The target is a bacterial DUF985 domain-containing protein.

Target sequence: MTAKELIETLQLLPHPEGGWYRETYRSAETMTNKKGVQRNVCTAIYFMLEGKDKSHFHRIESDEIWFFHSGEPLKIVMIEDGQLRTVLLGNKISNREMLQFTVPARTWFAAKIKTGNGFSLVSCTVAPGFDFADFELAEREKLTNEFSELKEVIRELTTD

Starting minibinder sequence: DEVEEELERLLKELEELLEKIKDYPGAEEVIKLLREAFENPTPSNLKEALDAARRMMKENGISFYFFLEIWMIFARVVDLIYFGR

Structure prediction before any mutation:
Amino acid sequence: MTAKELIETLQLLPHPEGGWYRETYRSAETMTNKKGVQRNVCTAIYFMLEGKDKSHFHRIESDEIWFFHSGEPLKIVMIEDGQLRTVLLGNKISNREMLQFTVPARTWFAAKIKTGNGFSLVSCTVAPGFDFADFELAEREKLTNEFSELKEVIRELTTD
Amino acid sequence: DEVEEELERLLKELEELLEKIKDYPGAEEVIKLLREAFENPTPSNLKEALDAARRMMKENGISFYFFLEIWMIFARVVDLIYFGR
């Protein structure tokens, strides 16, 4: 299937940070998170990047699990302990591609297609569930000031 | 029911947010494109509305978080009405 066919078939919506998404699950049950705020227990989305689209550096208050479905390998880029860490999602396990990976809460991370071509289709789950109040999009200048040795990758993966 | 209550809440919230930007240059066109995408939510129409909103807000120095908030509510409303849960 093409990216266009996937967008239509899965009824994906364009995502403000880049790519396409659709929320497929939001628990009716709620819980109180570590900050004392009510959240759904879990949320899940389809997420798709195509071509040179990026999910730009951001972080949330919950762990987020990424599950690879199809397409080109997807690179997840994180800043952990002031250093870059990169993992590759894909279905070629013999090439050290991972079928799933958990981004820990409050980790700055971004994503892009390894090849810059085609598409990458994944699912993402967030538990405790996603809420916009928990979402933090990186600002290039602030993130670069905090992690000056990473300025080139930060410039590539921020929206300003 | 729960879906109807959520939809009513989201529409009210979206209206309040759009009121905060309605007087900025270019806002009238963005609201028109959002309405057109709401009435006919094809991928092309949705993408056009998103790009116009992003551009208008950037040109007026409106924060990306405010843009993201409007879009996430708008997208949720479209999803509830046309695509289900």
């Amino acid at each position: 299937m093409t990216a266009k066919e996937l967008i239509e078939t899965l009824q994906l919506l364009p995502h403000p940070e880049g790519g396409w998404y659709r929320e497929t699950y939001r628990s009716a049950e709620t819980m109180t998170n570590k900050k004392g705020v009510q959240r759904n227990v879990c949320t899940a989305i389809y997420f798709m990047l195509e071509g040179k689209d990026k999910s730009h550096f951001h972080r949330i208050e919950s762990d987020e699990i990424w599950f690879f479905h199809s397409g080109e390998p997807l690179k997840i880029v994180m800043i952990e302990d002031g250093q870059l860490r990169t993992v590759l999602l894909g279905n070629k396990i013999s090439n050290r591609e991972m079928l799933q990976f958990t981004v820990p809460a409050r980790t700055w991370f971004a994503a892009k297609i390894k090849t810059g071509n085609g598409f990458s289709l994944v699912s993402c789950t967030v538990a405790p569930g996603f809420d916009f109040a928990d979402f933090e999009l990186a600002e290039r200048e602030k993130l670069t000031n905090e992690f000056s040795e990473l300025k080139e990758v930060i410039r590539e993966l921020t929206t300003d | 029911d729960e879906v109807e209550e959520e939809l009513e809440r989201l529409l009210k919230e979206l209206e309040e947010l759009l009121e905060k930007i309605k007087d900025y240059p270019g806002a009238e066109e963005v609201i028109k494109l959002l309405r057109e995408a709401f009435e006919n939510p094809t991928p092309s129409n949705l993408k056009e509305a998103l790009d116009a909103a992003r551009r208008m807000m950037k040109e007026n120095g409106i924060s990306f978080y405010f843009f993201l908030e409007i879009w996430m509510i708008f997208a949720r409303v479209v999803d509830l009405i046309y695509f289900g849960r």

All structures and outcomes below are computational predictions, and none has been tested experimentally.

## Variant 1

The binder takes Pro43 to Glu and Leu50 to Tyr in helix 3, with Glu69 to Val in helix 4. Computed binding falls sharply. Originally, Pro43 rests on target Ile7 and Trp20, Leu50 on Pro14 and Pro16, and Glu69 on Phe132. Charge or bulk may disturb these nonpolar contacts, but the variant cannot be placed reliably.

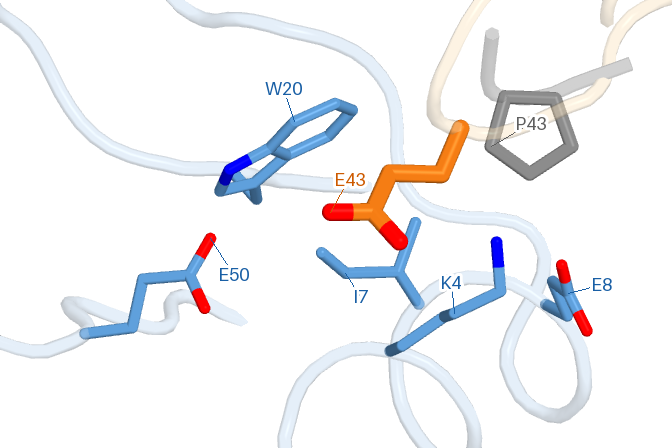
Pro43 to Glu near target Ile7, Glu8 and Trp20, with the old side chain gray, the new orange and target residues blue. Here and below, any dashes link polar atoms that lie close in one sampled model; some don't hold up in repeat predictions, and the text doesn't count them.

## Variant 2

In helix 4, Leu68 to Gln and Arg76 to Glu have a negative predicted effect. Leu68 lies against target Pro16, Phe132 and Phe135, whereas the polar Gln keeps only Phe132. Reversing the charge at 76 removes a salt bridge to target Glu23. Either loss could account for the decline.

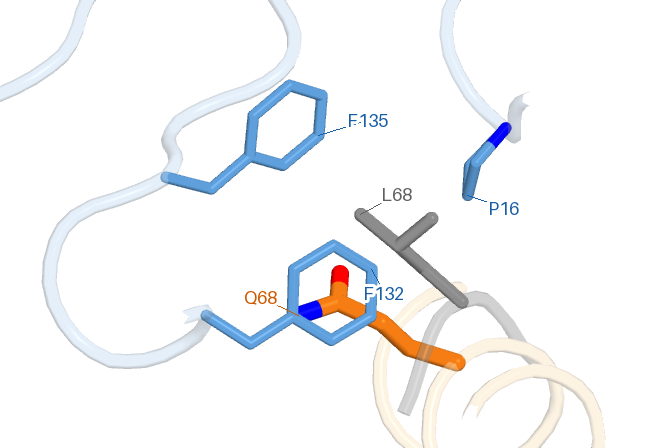
Leu68 to Gln with target Pro16, Phe132 and Phe135.

## Variant 3

With Leu46 to Ile and Leu50 to Ile in helix 3, plus Asp79 to Gln in helix 4, computed binding goes down. Ile46 retains target Pro14, but Ile50 reaches only Pro16, and neutral Gln79 exchanges a salt bridge with Arg22 for packing against Glu23. Binder Trp71 also loses Pro14, suggesting that small changes in shape affect neighboring contacts.

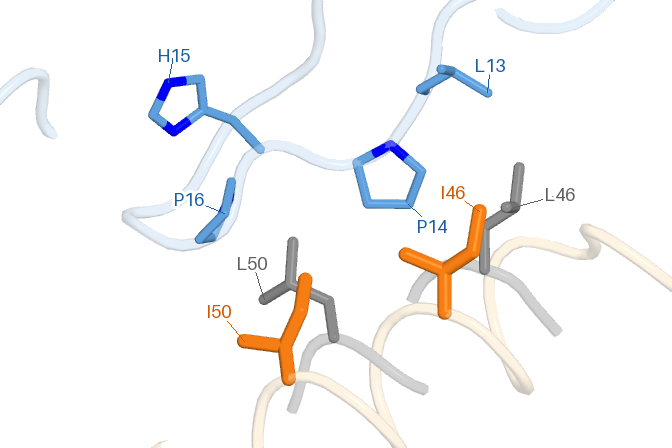
Leu50 to Ile and Leu46 to Ile beside target Leu13 through Pro16.

## Variant 4

Pro43 to Val, Phe64 to Trp and Ala75 to Trp give a strongly negative predicted effect. In the incumbent, helix 4 sets Phe64 against target Pro16 and Leu137, while Ala75 grazes Leu13 and Tyr21. The tryptophans may crowd this face, although no dependable binding geometry emerges to show it.

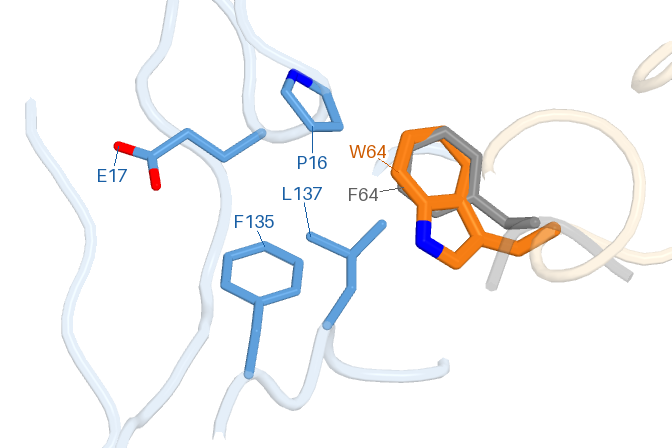
Phe64 to Trp near target Pro16, Phe135 and Leu137.

## Variant 5

Ala75 to Glu and Phe83 to Met, both in helix 4, leave computed binding essentially level. The longer Glu75 reaches target Leu13 and Tyr21, hydrogen bonding to the latter. Met83 lies against Arg22 but gives up the backbone hydrogen bond there and the Gln11 contact. The binder shifts and loses packing on target Phe132 and Phe135, perhaps offsetting the gains. The incumbent stays.

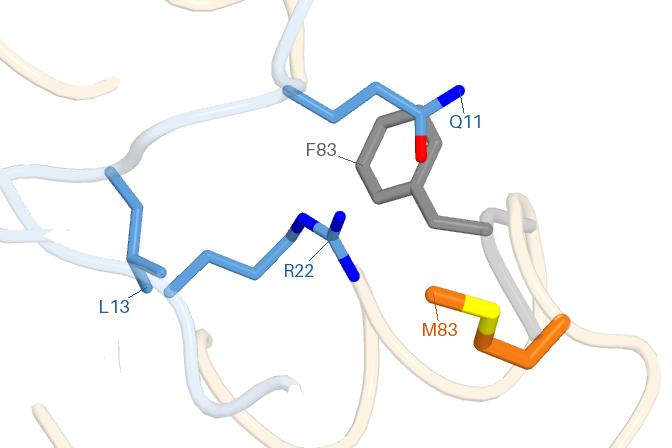
Phe83 to Met with target Gln11, Leu13 and Arg22.

## Variant 6

Combining Leu46 to Trp, Phe64 to Met and Asp79 to Gln sends computed binding far down. Despite its size, Trp46 only brushes target Pro14. Met64 keeps Leu137 but loses Pro16, possibly for want of a flat ring, and Gln79 forfeits the Arg22 salt bridge. The binder moves, separating its Pro43 from target Trp20.

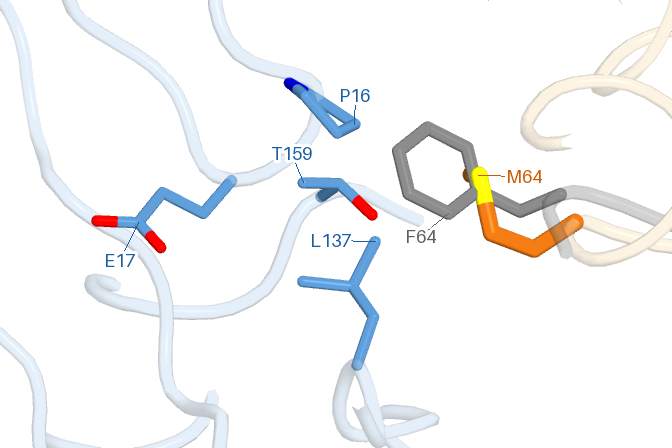
Phe64 to Met near target Pro16 and Leu137.

## Variant 7

For Leu46 to Ala with Glu69 to Gln, the predicted effect is about neutral. Position 46 lets go of target Pro14 and position 69 of Phe132, while binder Lys47 picks up Pro14. Neither original side chain appears essential, and the incumbent is retained.

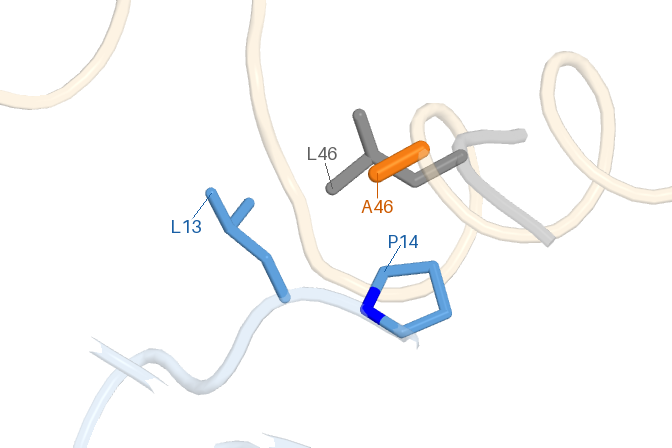
Leu46 to Ala beside target Leu13 and Pro14.

## Variant 8

Computed binding drops steeply with Leu50 to Asp, Trp71 to Lys and Ala75 to Ile. In the incumbent, both Leu50 and the helix 4 residue Trp71 cover target Pro14 and Pro16, and Trp71 hydrogen bonds to the Pro14 backbone. Burying charges against proline rings is probably costly, but the variant's placement is too uncertain to confirm this.

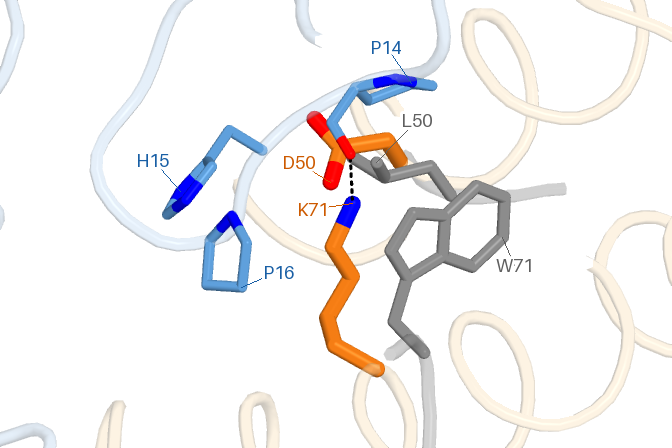
Trp71 to Lys and Leu50 to Asp near target Pro14, His15 and Pro16.

## Variant 9

Tyr65 to Leu and Phe83 to Tyr, toward opposite ends of helix 4, make little predicted difference, so the incumbent stands. Tyr65 lies along target Phe135, Glu136 and Leu137 and hydrogen bonds to the Leu137 backbone, whereas Leu merely skims the area. Tyr83 keeps Gln11 without the backbone bond to Arg22. These hydrogen bonds seem dispensable.

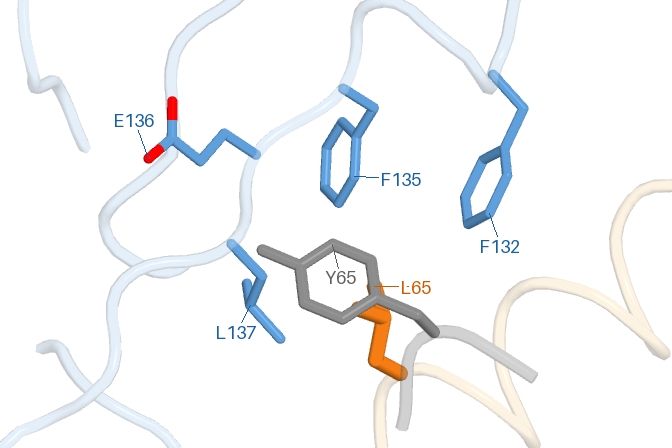
Tyr65 to Leu with target Phe132, Phe135, Glu136 and Leu137.

## Variant 10

Helix 4 receives Tyr65 to Gln, Trp71 to Asn and Tyr82 to Phe. The predicted effect is strongly positive, and this variant becomes the incumbent. Gln65 leaves the Phe135 to Leu137 stretch of the target, and Asn71 keeps Pro16 but releases Pro14. Phe82 packs against Gln11, where Tyr made no lasting contact.

The binder also repositions, bringing its Pro43 to target Glu8, Met72 to Phe132 and Lys58 within hydrogen bonding distance of the Thr159 backbone. Removing bulky rings may let the helices settle better, though no replacement can be credited individually.

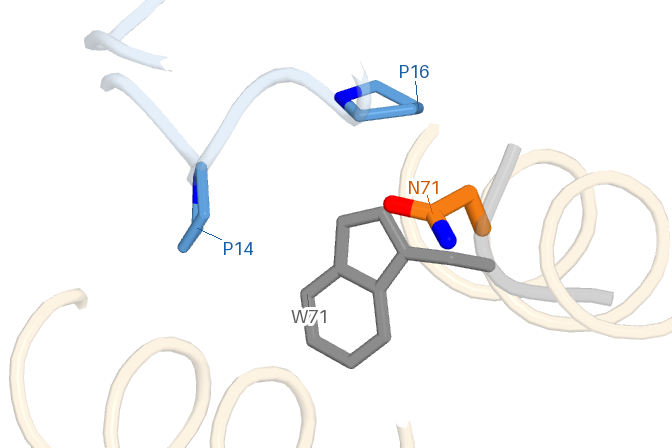
Trp71 to Asn beside target Pro14 and Pro16.

## Variant 11

Lys47 to Asn in helix 3, paired with Gln65 to Leu, lowers computed binding greatly. The long aliphatic stem of Lys47 lies on target Pro14 and Trp20, which the shorter Asn may be unable to cover, while Gln65 only grazes Phe132. Leu65 was tolerated in variant 9, hinting at position 47, but that background differed and no reliable complex is obtained here.

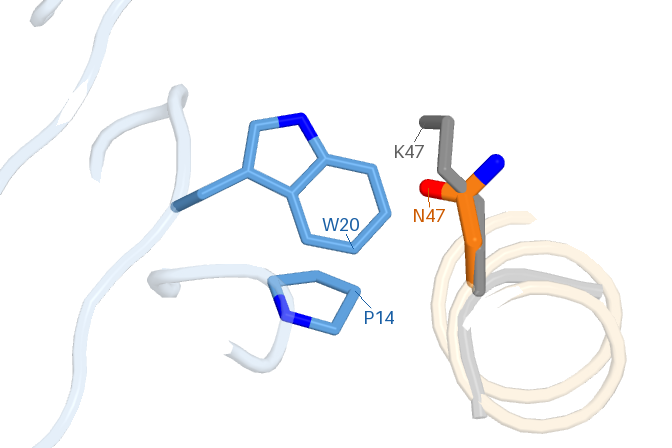
Lys47 to Asn with target Pro14 and Trp20.

## Variant 12

The predicted effect of Leu46 to Ala, Phe74 to Trp and Asp79 to Asn is negative. Position 46 and helix 4 position 74 remain only loosely associated with target Leu13. Asn79 gains a hydrogen bond to the Glu23 backbone, while binder Pro43 trades Glu8 for Gln11. These contacts do not readily explain the decline.

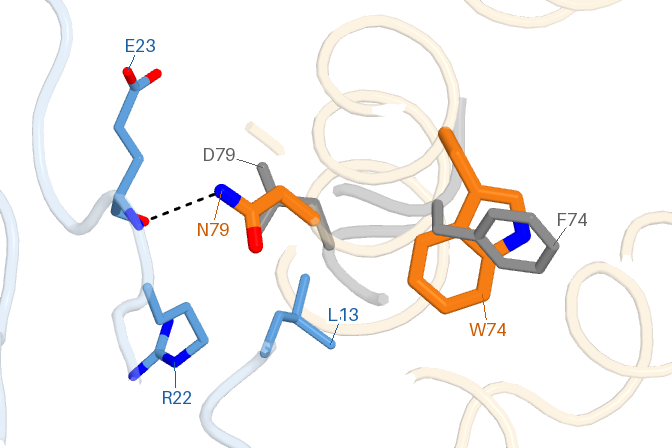
Asp79 to Asn and Phe74 to Trp near target Leu13, Arg22 and Glu23.

## Variant 13

Leu46 to Phe, Ala75 to Phe and Asp79 to Ser bring computed binding down substantially. Both new rings press on target Leu13, which their predecessors hardly reached, and Phe75 also meets Tyr21. Ser79 makes no stable contact. Binder Phe67 loses target Pro16 and Pro43 loses Glu8, so the added bulk may wedge the surfaces apart.

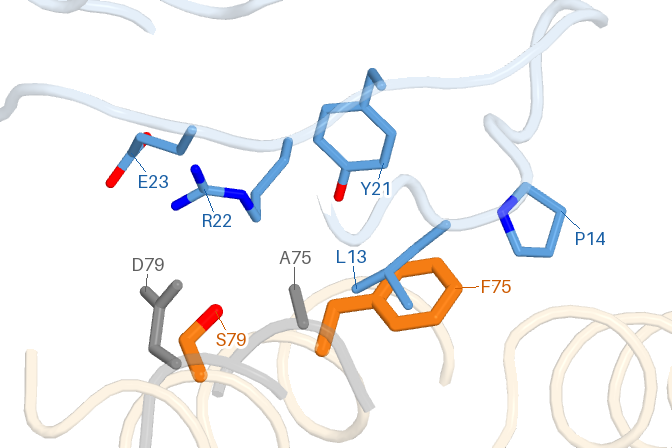
Ala75 to Phe and Asp79 to Ser with target Leu13, Tyr21, Arg22 and Glu23.

## Variant 14

After Lys47 to His and Leu68 to Val, computed binding goes down. His47 still meets target Pro14 and Trp20, Val68 still meets Pro16 and Phe132, and binder Asn71 gains hydrogen bonds to Tyr21 and the Pro14 backbone. The contacts leave the result unexplained, though shorter side chains might fit less snugly.

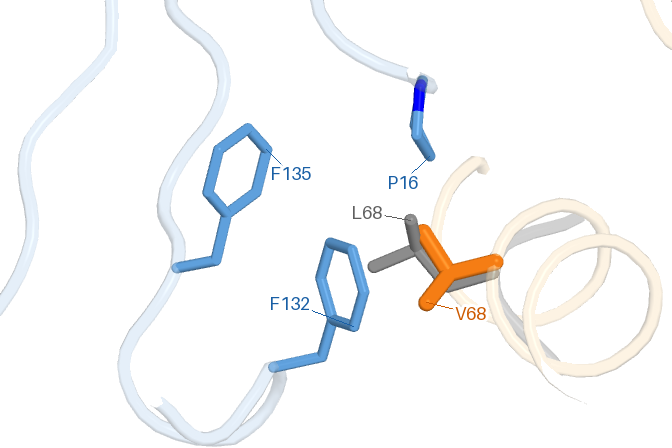
Leu68 to Val among target Pro16, Phe132 and Phe135.

## Variant 15

Met72 to Lys and Phe74 to Met, in helix 4, have a positive predicted effect, and the pair is carried into a new incumbent. Lys72 preserves packing on target Phe132, and its charge may suit nearby Asp131, although no salt bridge is seen. Met74, like Phe, only brushes Leu13. Binder Leu68 regains target Phe135 and Arg85 hydrogen bonds to the Glu23 backbone, so the benefit may be indirect.

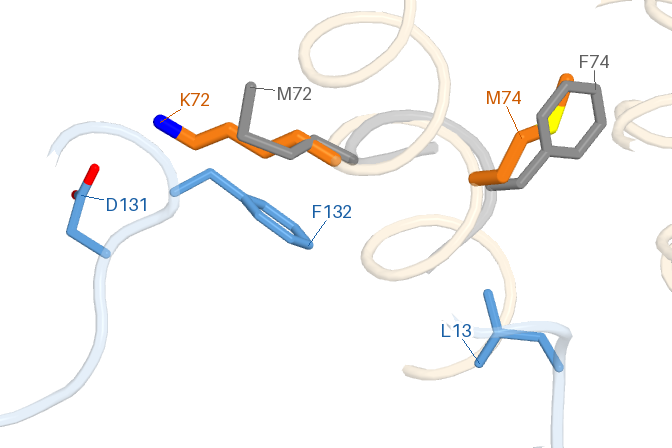
Met72 to Lys and Phe74 to Met near target Leu13, Asp131 and Phe132.

## Variant 16

With Lys72 to Trp, Met74 to Tyr and Phe82 to Gln, the predicted effect is heavily negative. Trp72 keeps target Phe132, Tyr74 stays marginal to Leu13, and Gln82 adds a hydrogen bond to its packing on Gln11. No lost contact accounts for this, although the changes in charge and bulk could matter.

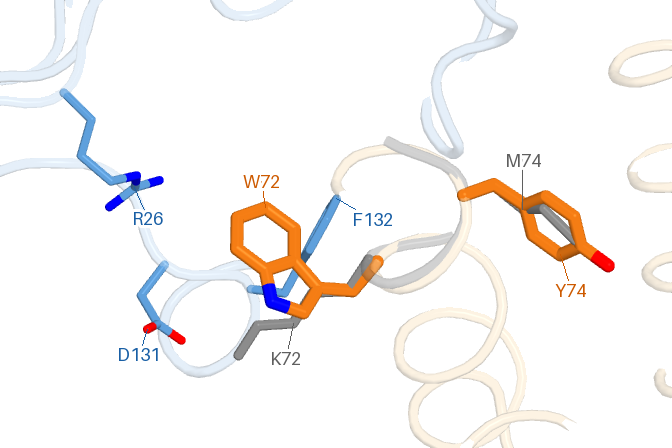
Lys72 to Trp and Met74 to Tyr with target Arg26, Asp131 and Phe132.

## Variant 17

Pro43 to Thr, Asn71 to Ile and Phe83 to Glu cause a large fall in computed binding. Thr43 holds target Ile7, and Ile71 adds Phe132 to Pro16. Glu83, however, abandons Gln11 and Arg22, and binder Arg85 loses its bond to the Glu23 backbone. A restored salt bridge from binder Asp79 to target Arg22 apparently cannot compensate.

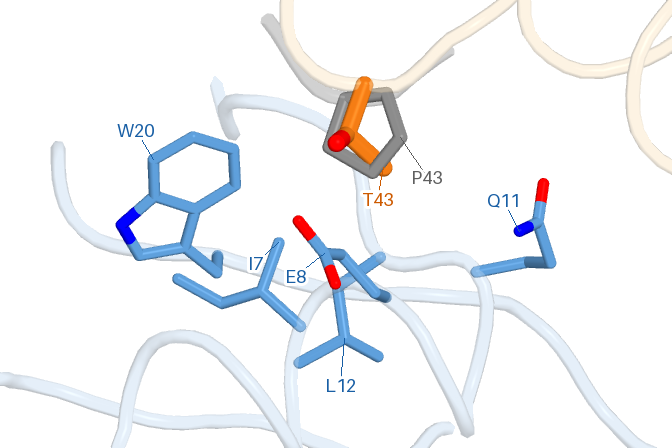
Pro43 to Thr near target Ile7, Glu8 and Trp20.

## Variant 18

Computed binding declines on combining Phe64 to Ile, Gln65 to Ile and Phe83 to Glu. Ile64 retains target Leu137 but misses Pro16 and Phe135, and Ile65 loses a faint contact with Phe135. Glu83 again detaches, with the same changes at binder Asp79 and Arg85. Lost aromatic packing at both ends of helix 4 is a plausible cause.

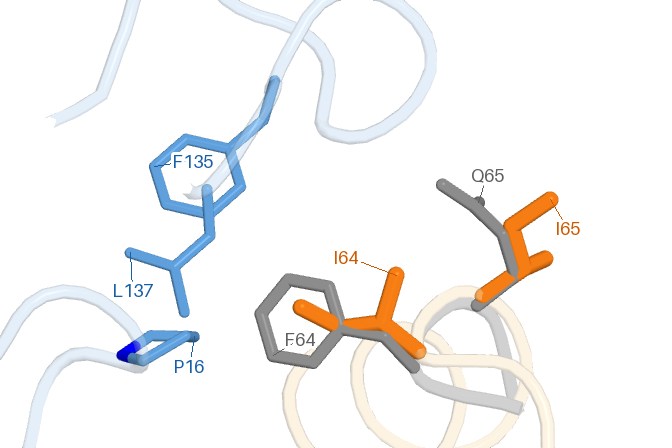
Phe64 to Ile and Gln65 to Ile beside target Pro16, Phe135 and Leu137.

## Final design and target preferences

Variant 15 is best overall, with a confidently modelled interface and computed binding far above the start. It carries Tyr65 to Gln, Trp71 to Asn, Met72 to Lys, Phe74 to Met and Tyr82 to Phe.

Final sequence: DEVEEELERLLKELEELLEKIKDYPGAEEVIKLLREAFENPTPSNLKEALDAARRMMKENGISFQFFLEINKIMARVVDLIFFGR

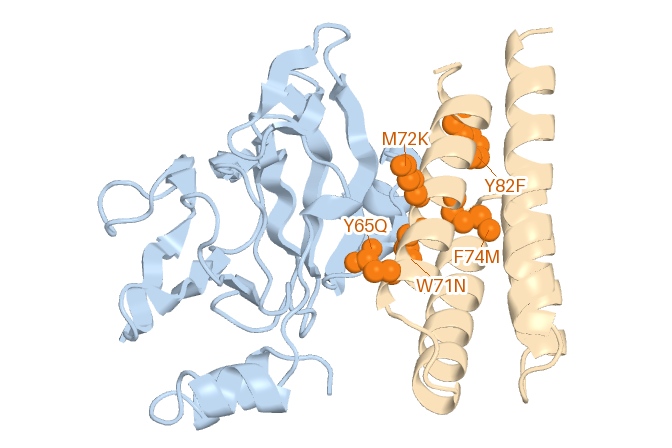
The final complex, with the target pale blue, the binder pale orange and side chains differing from the start as orange spheres.

Because replacements always came in groups, individual preferences are inferred. The predictions favor nonpolar cover of the target's prolines and nearby hydrophobic residues. In binder helix 3, this means compact Pro43 on Ile7, long Lys47 across Pro14 and Trp20, and Leu50 on Pro14. In helix 4, aromatic Phe64 and Phe67, aliphatic Leu68 and small, neutral Asn71 surround target Pro16, with Phe64 and Leu68 extending to Phe135 and Lys72 lying on Phe132. Binder Phe82 and Phe83 cover target Gln11, and Met or Tyr also appears tolerable at 83.

The predictions disfavor large rings introduced at binder positions 46, 72, 74 and 75, acids at 43, 50 and 83, and shortening of Lys47 or Leu68. Every variant replacing Asp79 fares worse, despite its final proximity to the like-charged target Glu23. Overall, they favor well-fitted packing over added bulk or extra hydrogen bonds.